Substitutions in a nanobody designed against a Demequina VOC family protein

The target is a VOC family protein from Demequina: MASVATYLNFDGNCLEAFEFYKGIFGGEFLGEPMRMGDVPPSPGMPPLAPGEAERIMHVALETVAGHQIMGSDTMPSMGHVLRPGNTTYINLMVDTEEEARDLFTALSDGGEVEMPPTPMFWGDLYSAFTDRFQIQWMVIAPLEEELGHS

The starting nanobody is: DVQLVESGGGLVQAGGSLRVSCAASGRTSSILIMGWFRQAPGKEREFVAAIFPLQGYPYYADSVKGRFTISRDSAKNTVYLQMNSLKPEDTAVYYCAAFVERRGGSRTFKEGFDYWGQGTQVTVSS

Predicted complex (target, then binder):
């Protein structure tokens, strides 16, 4: 069965980020977080740079509606370089305004708000922000409808 | 389980090139790293190159940097090792290996990787 997940990259703080997300979305990691230091050394294998043994090779967490986020840290000794950009957001579409405001408050804490939860003319409560780990999010819920709407 | 099958070994003159491949089957979604090791007669098995299949990041032993290139075909669950500028000291049995996601278990430091192919012989004549 085919599926889609979101893969996130970090520069050494992947586990901190995923513990933060776990506290917000709930549940447990899907499998054990795997560290580069869990790979035993072998003859000929390049040594890890200081601190690289603690860097995350893989971690996964379920968020809303069964969608998984996955993550890893870069390995500077392998020449990995992050280039944060502004072209991608994770869009959380939730059922209620209360749920949207709660997720916004929790995820945006320590980050940079682009737009606070705002009623939009197309009928959604909308927010957008970058979290403290440089991940960009939108959180959206339908606005409460008045009786007799068309 | 994961099964690994190597192919492409053979005899080649020094300075020549050869490409070996490793096809993975079974529970391949659990693979975090695929790589190549080699063992010459009378020597311990040594690391050659590896790749993180999801991220595509390669890394190499110093002895092969600039001469060997590891790559993958994710659609076929296959990893390739392109070996250029071959030297007689590259003569060895080349083994494919996979390191897989852990689910709370432990393991010894004996081999480093969880699954291994049966190996393919590469012989470089002078």
């Amino acid at each position: 069965m085919a599926s889609v997940a979101t893969y996130l990259n970090f520069d050494g703080n992947c586990l901190e980020a995923f513990e933060f997300y776990k506290g917000i979305f709930g549940g447990e990691f899907l499998g054990e977080p795997m560290r580069m230091g869990d790979v035993p050394p072998s003859p000929g294998m390049p040594p890890l740079a200081p601190g690289e043994a603690e860097r995350i090779m893989h971690v996964a967490l379920e968020t809303v509606a069964g969608h998984q986020i996955m993550g890893s840290d870069t390995m500077p000794s392998m020449g990995h370089v992050l280039r944060p950009g502004n072209t991608t957001y994770i869009n959380l579409m939730v059922d209620t305004e209360e749920e949207a405001r709660d997720l916004f408050t929790a995820l945006s804490d320590g980050g940079e708000v682009e737009m606070p939860p705002t009623p939009m003319f197309w009928g959604d409560l909308y927010s957008a922000f970058t979290d403290r780990f440089q991940i960009q999010w939108m959180v959206i819920a339908p606005l409460e409808e008045e009786l007799g709407h068309s | 389980d994961v099964q690994l099958v190597e192919s492409g070994g053979g005899l080649v003159q020094a300075g020549g090139s050869l490409r070996v491949s490793c096809a993975a089957s079974g529970r391949t979604s659990s693979i975090l790293i695929m790589g190549w090791f080699r063992q010459a007669p009378g020597k311990e098995r040594e690391f050659v190159a590896a790749i993180f299949p999801l991220q595509g990041y390669p890394y190499y032993a110093d002895s092969v940097k600039g001469r060997f290139t590891i790559s993958r075909d994710s659609a076929k669950n296959t990893v390739y090792l392109q070996m250029n500028s071959l030297k007689p000291e590259d003569t060895a049995v080349y083994y494919c290996a996979a390191f897989v996601e852990r689910r709370g278990g432990s393991r010894t430091f004996k081999e480093g990787f969880d699954y291994w192919g049966q190996g393919t012989q590469v012989t470089v004549s002078s």

All structures and binding effects here come from computation rather than measurement. Residues are numbered sequentially along each chain, not by an antibody scheme.

The starting interface is largely hydrophobic. In CDR1, Leu32 rests against target Met34 and His58, and Ile33 against target Met57. In CDR2, Phe52 meets target Met36 and Met57, Leu54 meets target Tyr7, and Gln55, Tyr57 and Tyr59 extend the contact surface. Framework residues Phe37, Glu44, Glu46 and Phe47 line the target's Ser42 to Pro46 loop, while Phe99 and Phe113 of CDR3 meet target Val39. Each variant alters the reference, meaning the best nanobody so far.

1. Is Gly112Leu, in CDR3, an improvement on the reference? Prediction: No, a large step backward. Gly112 just grazes target Pro40, and the variant cannot be placed reliably on the target. Leucine may be too bulky for this spot.

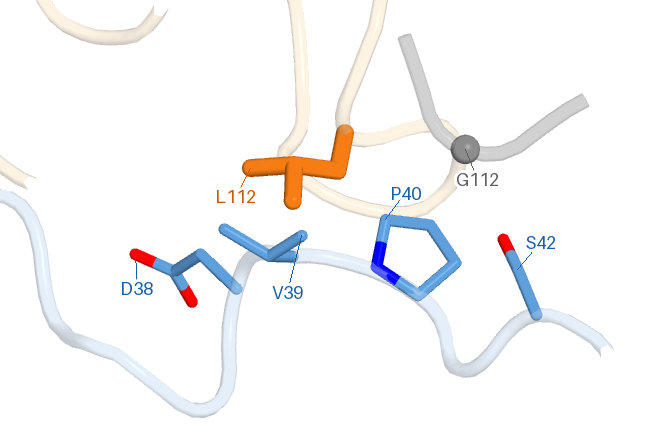
Gly112Leu is laid onto the reference pose near target Asp38, Val39, Pro40 and Ser42, with the old residue gray, the new one orange and the target's residues blue. Throughout, dashed lines are the polar contacts of just the one model drawn; the discussion ignores those that don't recur across predictions.

2. Does Tyr59Pro, in CDR2, leave binding intact? Prediction: No, it impairs binding. Tyr59 lies against target Met78, and the variant's position is uncertain. Proline probably gives up that contact and may distort the backbone.

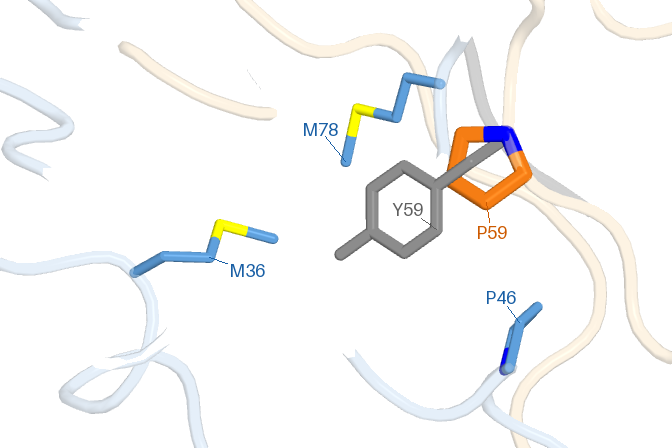
Tyr59Pro is shown with target Met36, Pro46 and Met78.

3. If Phe113Leu is introduced in CDR3, what happens to binding? Prediction: Binding decreases sharply. The phenylalanine ring presses against target Val39, while the variant has no dependable binding geometry. Leucine is also hydrophobic, so the ring's reach or flat shape seems to matter.

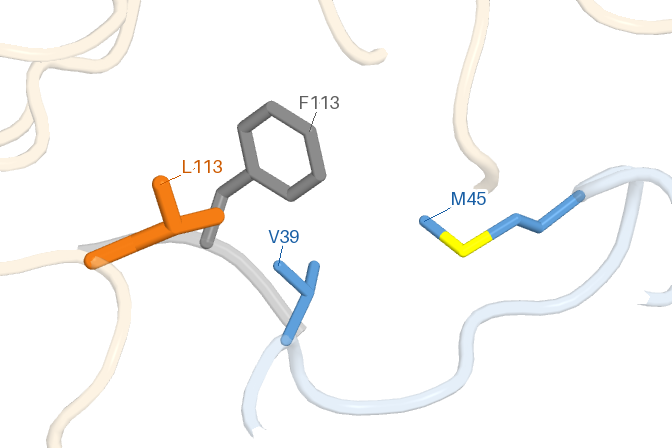
Phe113Leu is shown with target Val39 and Met45.

4. Is the Phe113Ile variant a stronger binder than the reference? Prediction: No, much weaker. The ring beside target Val39 is again removed, and again no clear pose emerges. A differently branched side chain fares similarly, which strengthens the case for an aromatic residue here.

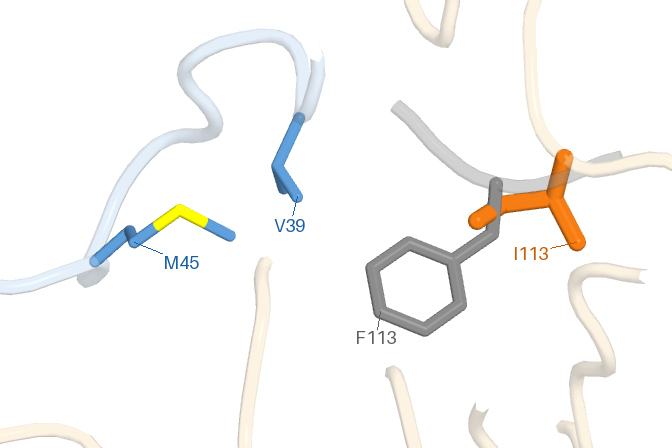
Phe113Ile is shown with target Val39 and Met45.

5. Does Gln55Asn, in CDR2, improve on the reference? Prediction: No, a step backward. Gln55 hydrogen-bonds to target Tyr7 and Ser72. Asparagine keeps the Ser72 bond and still touches Tyr7, but loses the hydrogen bond to it, presumably because its side chain is one carbon shorter.

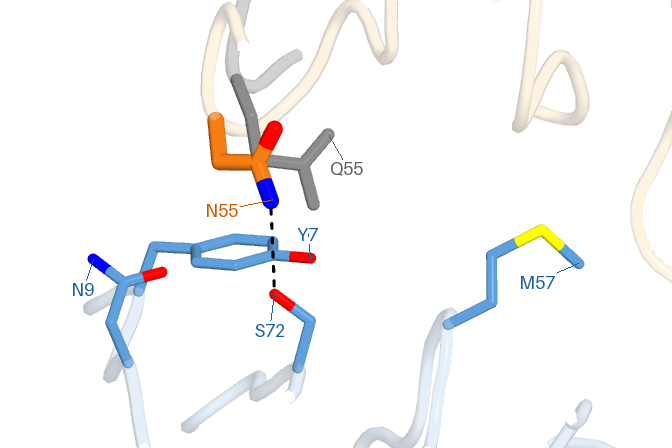
Gln55Asn is shown with target Tyr7, Asn9, Met57 and Ser72.

6. Does Tyr59Lys leave binding intact? Prediction: No, it severely impairs binding. The ring against target Met78 gives way to a charged chain, and the modelled complex becomes unreliable. A charge likely suits this nonpolar neighbor poorly.

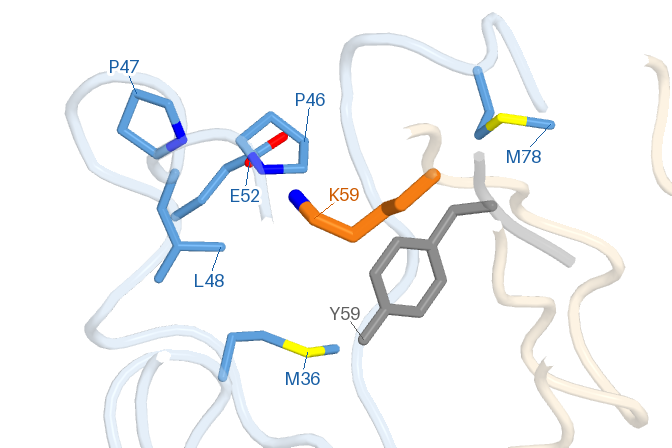
Tyr59Lys is shown with target residues including Met36, Pro46, Glu52 and Met78.

7. What happens to binding when Val100Leu, Arg103Leu and Thr108Trp enter CDR3 together? Prediction: Binding decreases greatly. Val100 only brushes target Met34, and the other two residues have no lasting target contact. With the variant's placement in doubt, contacts neither explain the loss nor single out a substitution.

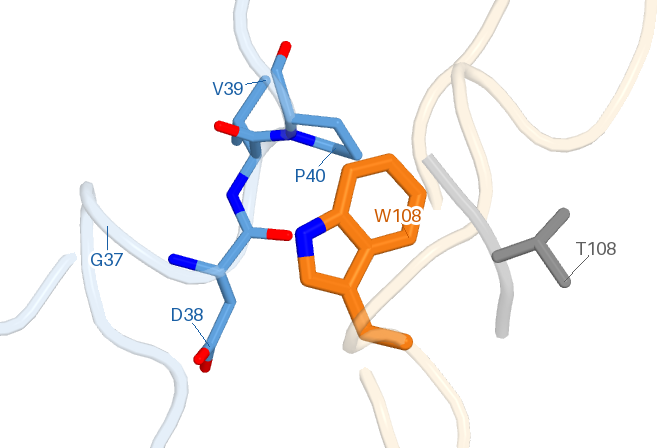
Thr108Trp is laid onto the reference pose near target Gly37, Asp38, Val39 and Pro40.

8. Does Gly104Phe, in CDR3, make a stronger binder than the reference? Prediction: No, weaker. Gly104 has no consistent target partner, and the variant has no trustworthy pose, so contacts offer no explanation. The loop may struggle to accommodate a large ring.

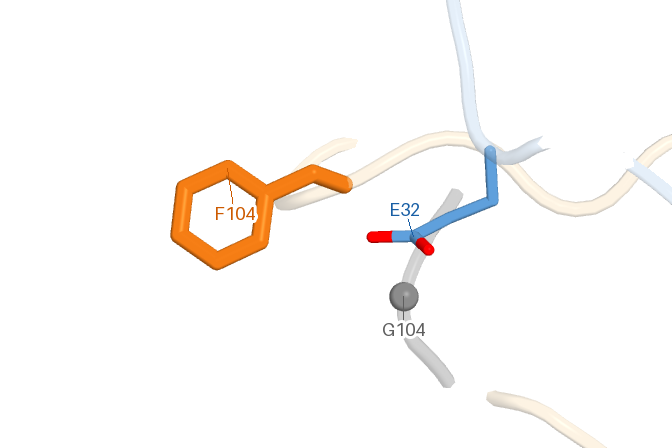
Gly104Phe is laid onto the reference pose near target Glu32.

9. Is the CDR3 combination of Phe99Met, Phe109Val and Phe113Val an improvement? Prediction: No, a major step backward. Phe99 nestles among target Met34, Val39 and Met57, Phe113 shares Val39, and Phe109 has no stable contact. The variant cannot be positioned with confidence. Losing interface rings is a plausible cause, though the individual effects cannot be separated.

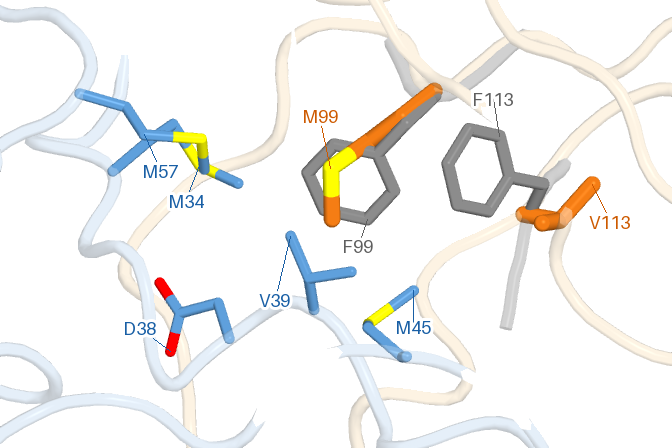
Phe99Met and Phe113Val are laid onto the reference pose near target Met34, Asp38, Val39, Met45 and Met57.

10. Does Gly112Ser leave binding intact? Prediction: Yes, essentially untouched. Serine skims target Pro40 as glycine does. Elsewhere, binder Tyr59 gains contact with target Pro46 and a hydrogen bond to its backbone, without net benefit. Position 112 appears to tolerate a small side chain, and the starting design remains the reference.

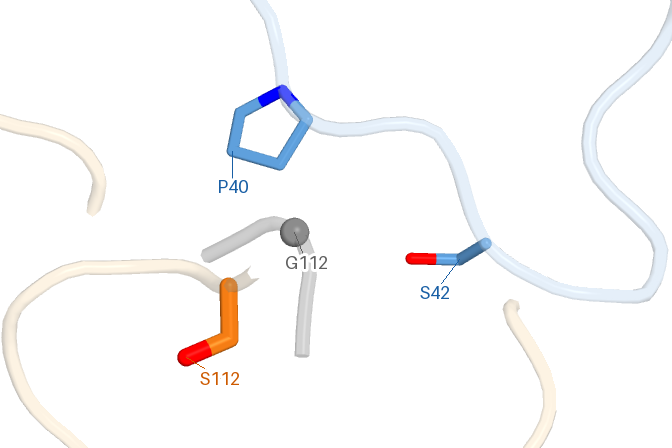
Gly112Ser is shown with target Pro40 and Ser42.

11. If CDR3 receives Phe99Asp, Arg102Glu and Arg107Leu, what happens to binding? Prediction: Binding falls steeply. In the reference, Phe99 occupies a hydrophobic patch, Arg102 lightly touches target Gly31, Glu32 and Met34, and Arg107 grazes target Asp38. The variant's arrangement is unresolved. Burying aspartate and making the loop more negative near acidic target residues could both contribute.

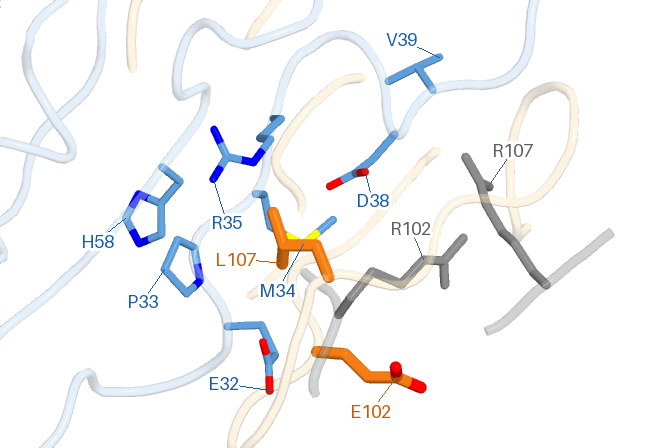
Arg107Leu and Arg102Glu are laid onto the reference pose near target residues including Glu32, Met34, Arg35 and Asp38.

12. Do Tyr57Trp and Tyr59Met in CDR2, with Gly104Thr in CDR3, make a stronger binder? Prediction: Yes, stronger. Where Tyr57 meets target His80, the larger tryptophan also reaches Asn9, Asp73 and Thr74. Binder Met59 keeps target Met78 and adds Met36, while Thr104 comes into slight contact with target Glu32. Broader packing may explain the gain, but no substitution can be credited alone. All three carry forward into the new reference.

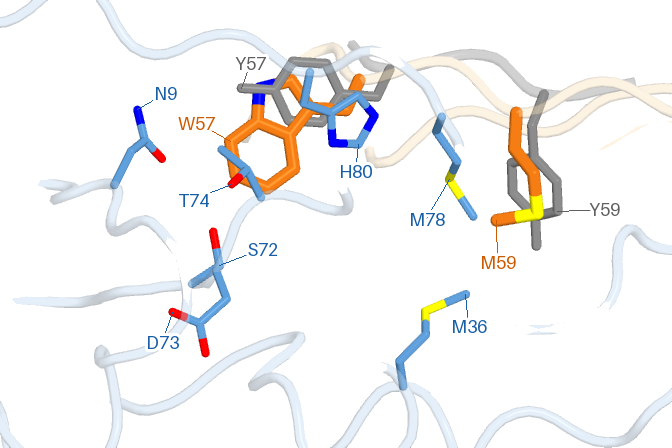
Tyr57Trp and Tyr59Met are shown with target residues including Asn9, Met36, Asp73, Met78 and His80.

13. Is Pro58Thr, in CDR2, an improvement on this reference? Prediction: Yes, a large improvement. Proline brushes target Met78 and His80, whereas threonine makes no persistent contact. Its neighbors change partners: binder Phe52 gains target Met78, Leu54 gains target His58, and Trp57 trades target Asn9 and Asp73 for Met75. Gln55 loses its hydrogen bond to target Ser72. Removing proline's backbone constraint may let CDR2 settle more favorably. Thr58 is kept.

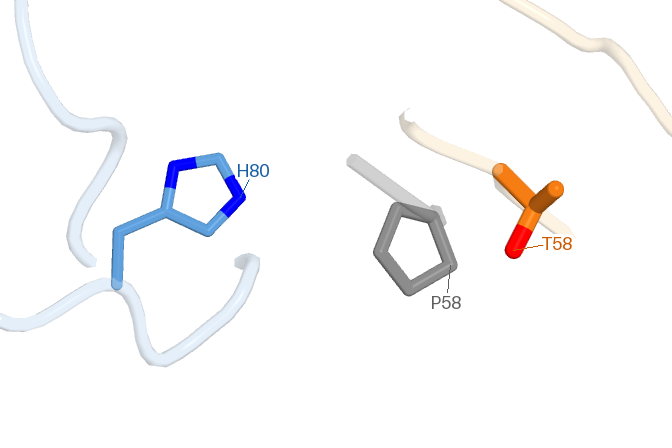
Pro58Thr is shown with target His80.

14. Does Arg103Pro, in CDR3, leave binding intact? Prediction: Yes, and it improves it. Both residues only skim target Gly31 and Glu32. Binder Arg107, however, now lies against target Glu32 and hydrogen-bonds to the backbone of Pro33. It also nears the like-charged target Arg35, and binder Trp57 loses a hydrogen bond to target His80. Proline may steady a loop shape that outweighs these costs. Pro103 joins the reference.

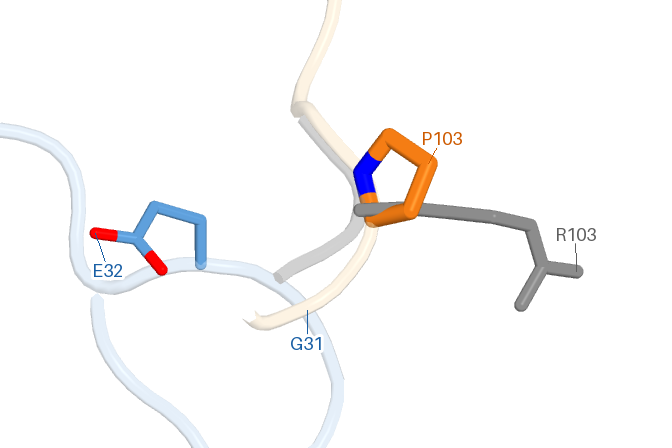
Arg103Pro is shown with target Gly31 and Glu32.

15. If Gly105Ala is introduced in CDR3, what happens to binding? Prediction: Binding decreases. The Gly105 backbone hydrogen-bonds to target Glu32, but alanine holds no regular contact. Binder Thr104 and Arg107 lose their bonds to the target backbone at Phe29 and Pro33, respectively, and binder Leu32 loses target Met57. The loop may need a conformation that glycine adopts more easily. The reference stays unchanged.

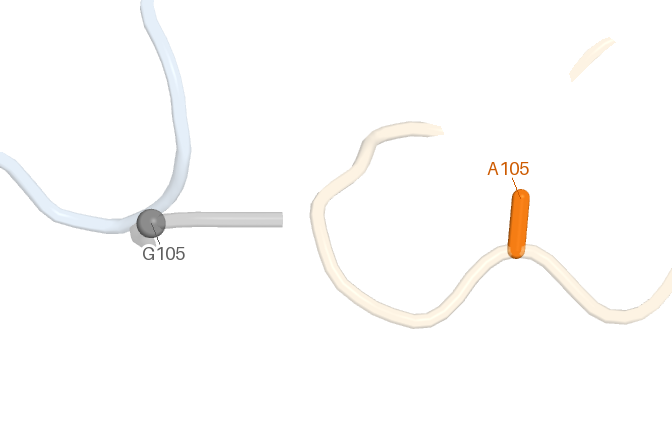
Gly105Ala is shown with the reference binder laid onto the variant's pose and no target residue close enough to be drawn.

The best design combines Tyr57Trp, Pro58Thr, Tyr59Met, Arg103Pro and Gly104Thr. Its interface is modelled with confidence, and it is predicted to bind far better than the starting nanobody.

Its sequence is: DVQLVESGGGLVQAGGSLRVSCAASGRTSSILIMGWFRQAPGKEREFVAAIFPLQGWTMYADSVKGRFTISRDSAKNTVYLQMNSLKPEDTAVYYCAAFVERPTGSRTFKEGFDYWGQGTQVTVSS

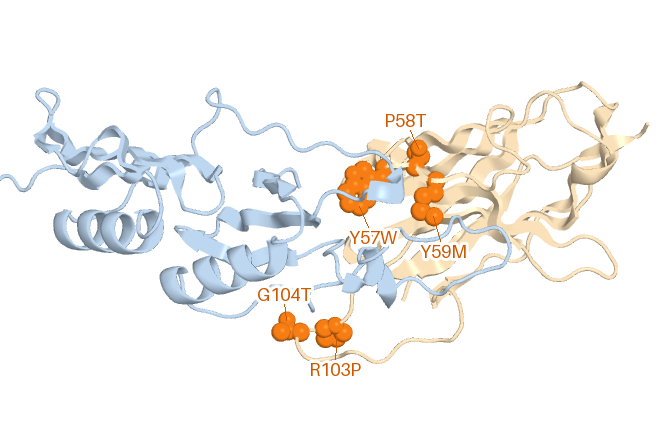
The whole final complex is shown with the target pale blue, the binder pale orange and the side chains that differ from the start as orange spheres.

Against this target, the predictions favor large hydrophobic side chains over its methionine-rich surface. Binder Phe99 and Phe113 cover the region around target Val39, while Phe52, Trp57 and Met59 gather around target Met78, with threonine preferred to proline at binder position 58. Gln55 supplies an amide long enough to bond to target Tyr7. Binder Leu32, Ile33 and the framework contacts, including Phe47's backbone bond to target Pro43, also carry the interface, though no variant tests them.

Along the target's Phe29 to Asp38 stretch, the predictions favor a polar CDR3 with Pro103 and Gly105 apparently shaping the loop. Binder Arg102 and Thr104 hydrogen-bond to the target backbone, and Arg107 forms salt bridges with target Glu32 and Asp38. In the binder, the predictions disfavor leucine or isoleucine at 113, bulky residues at 104 or 112, proline or lysine at 59, a shorter amide at 55 and alanine at 105. Making CDR3 more acidic also looks unfavorable, although that evidence comes only from combined substitutions.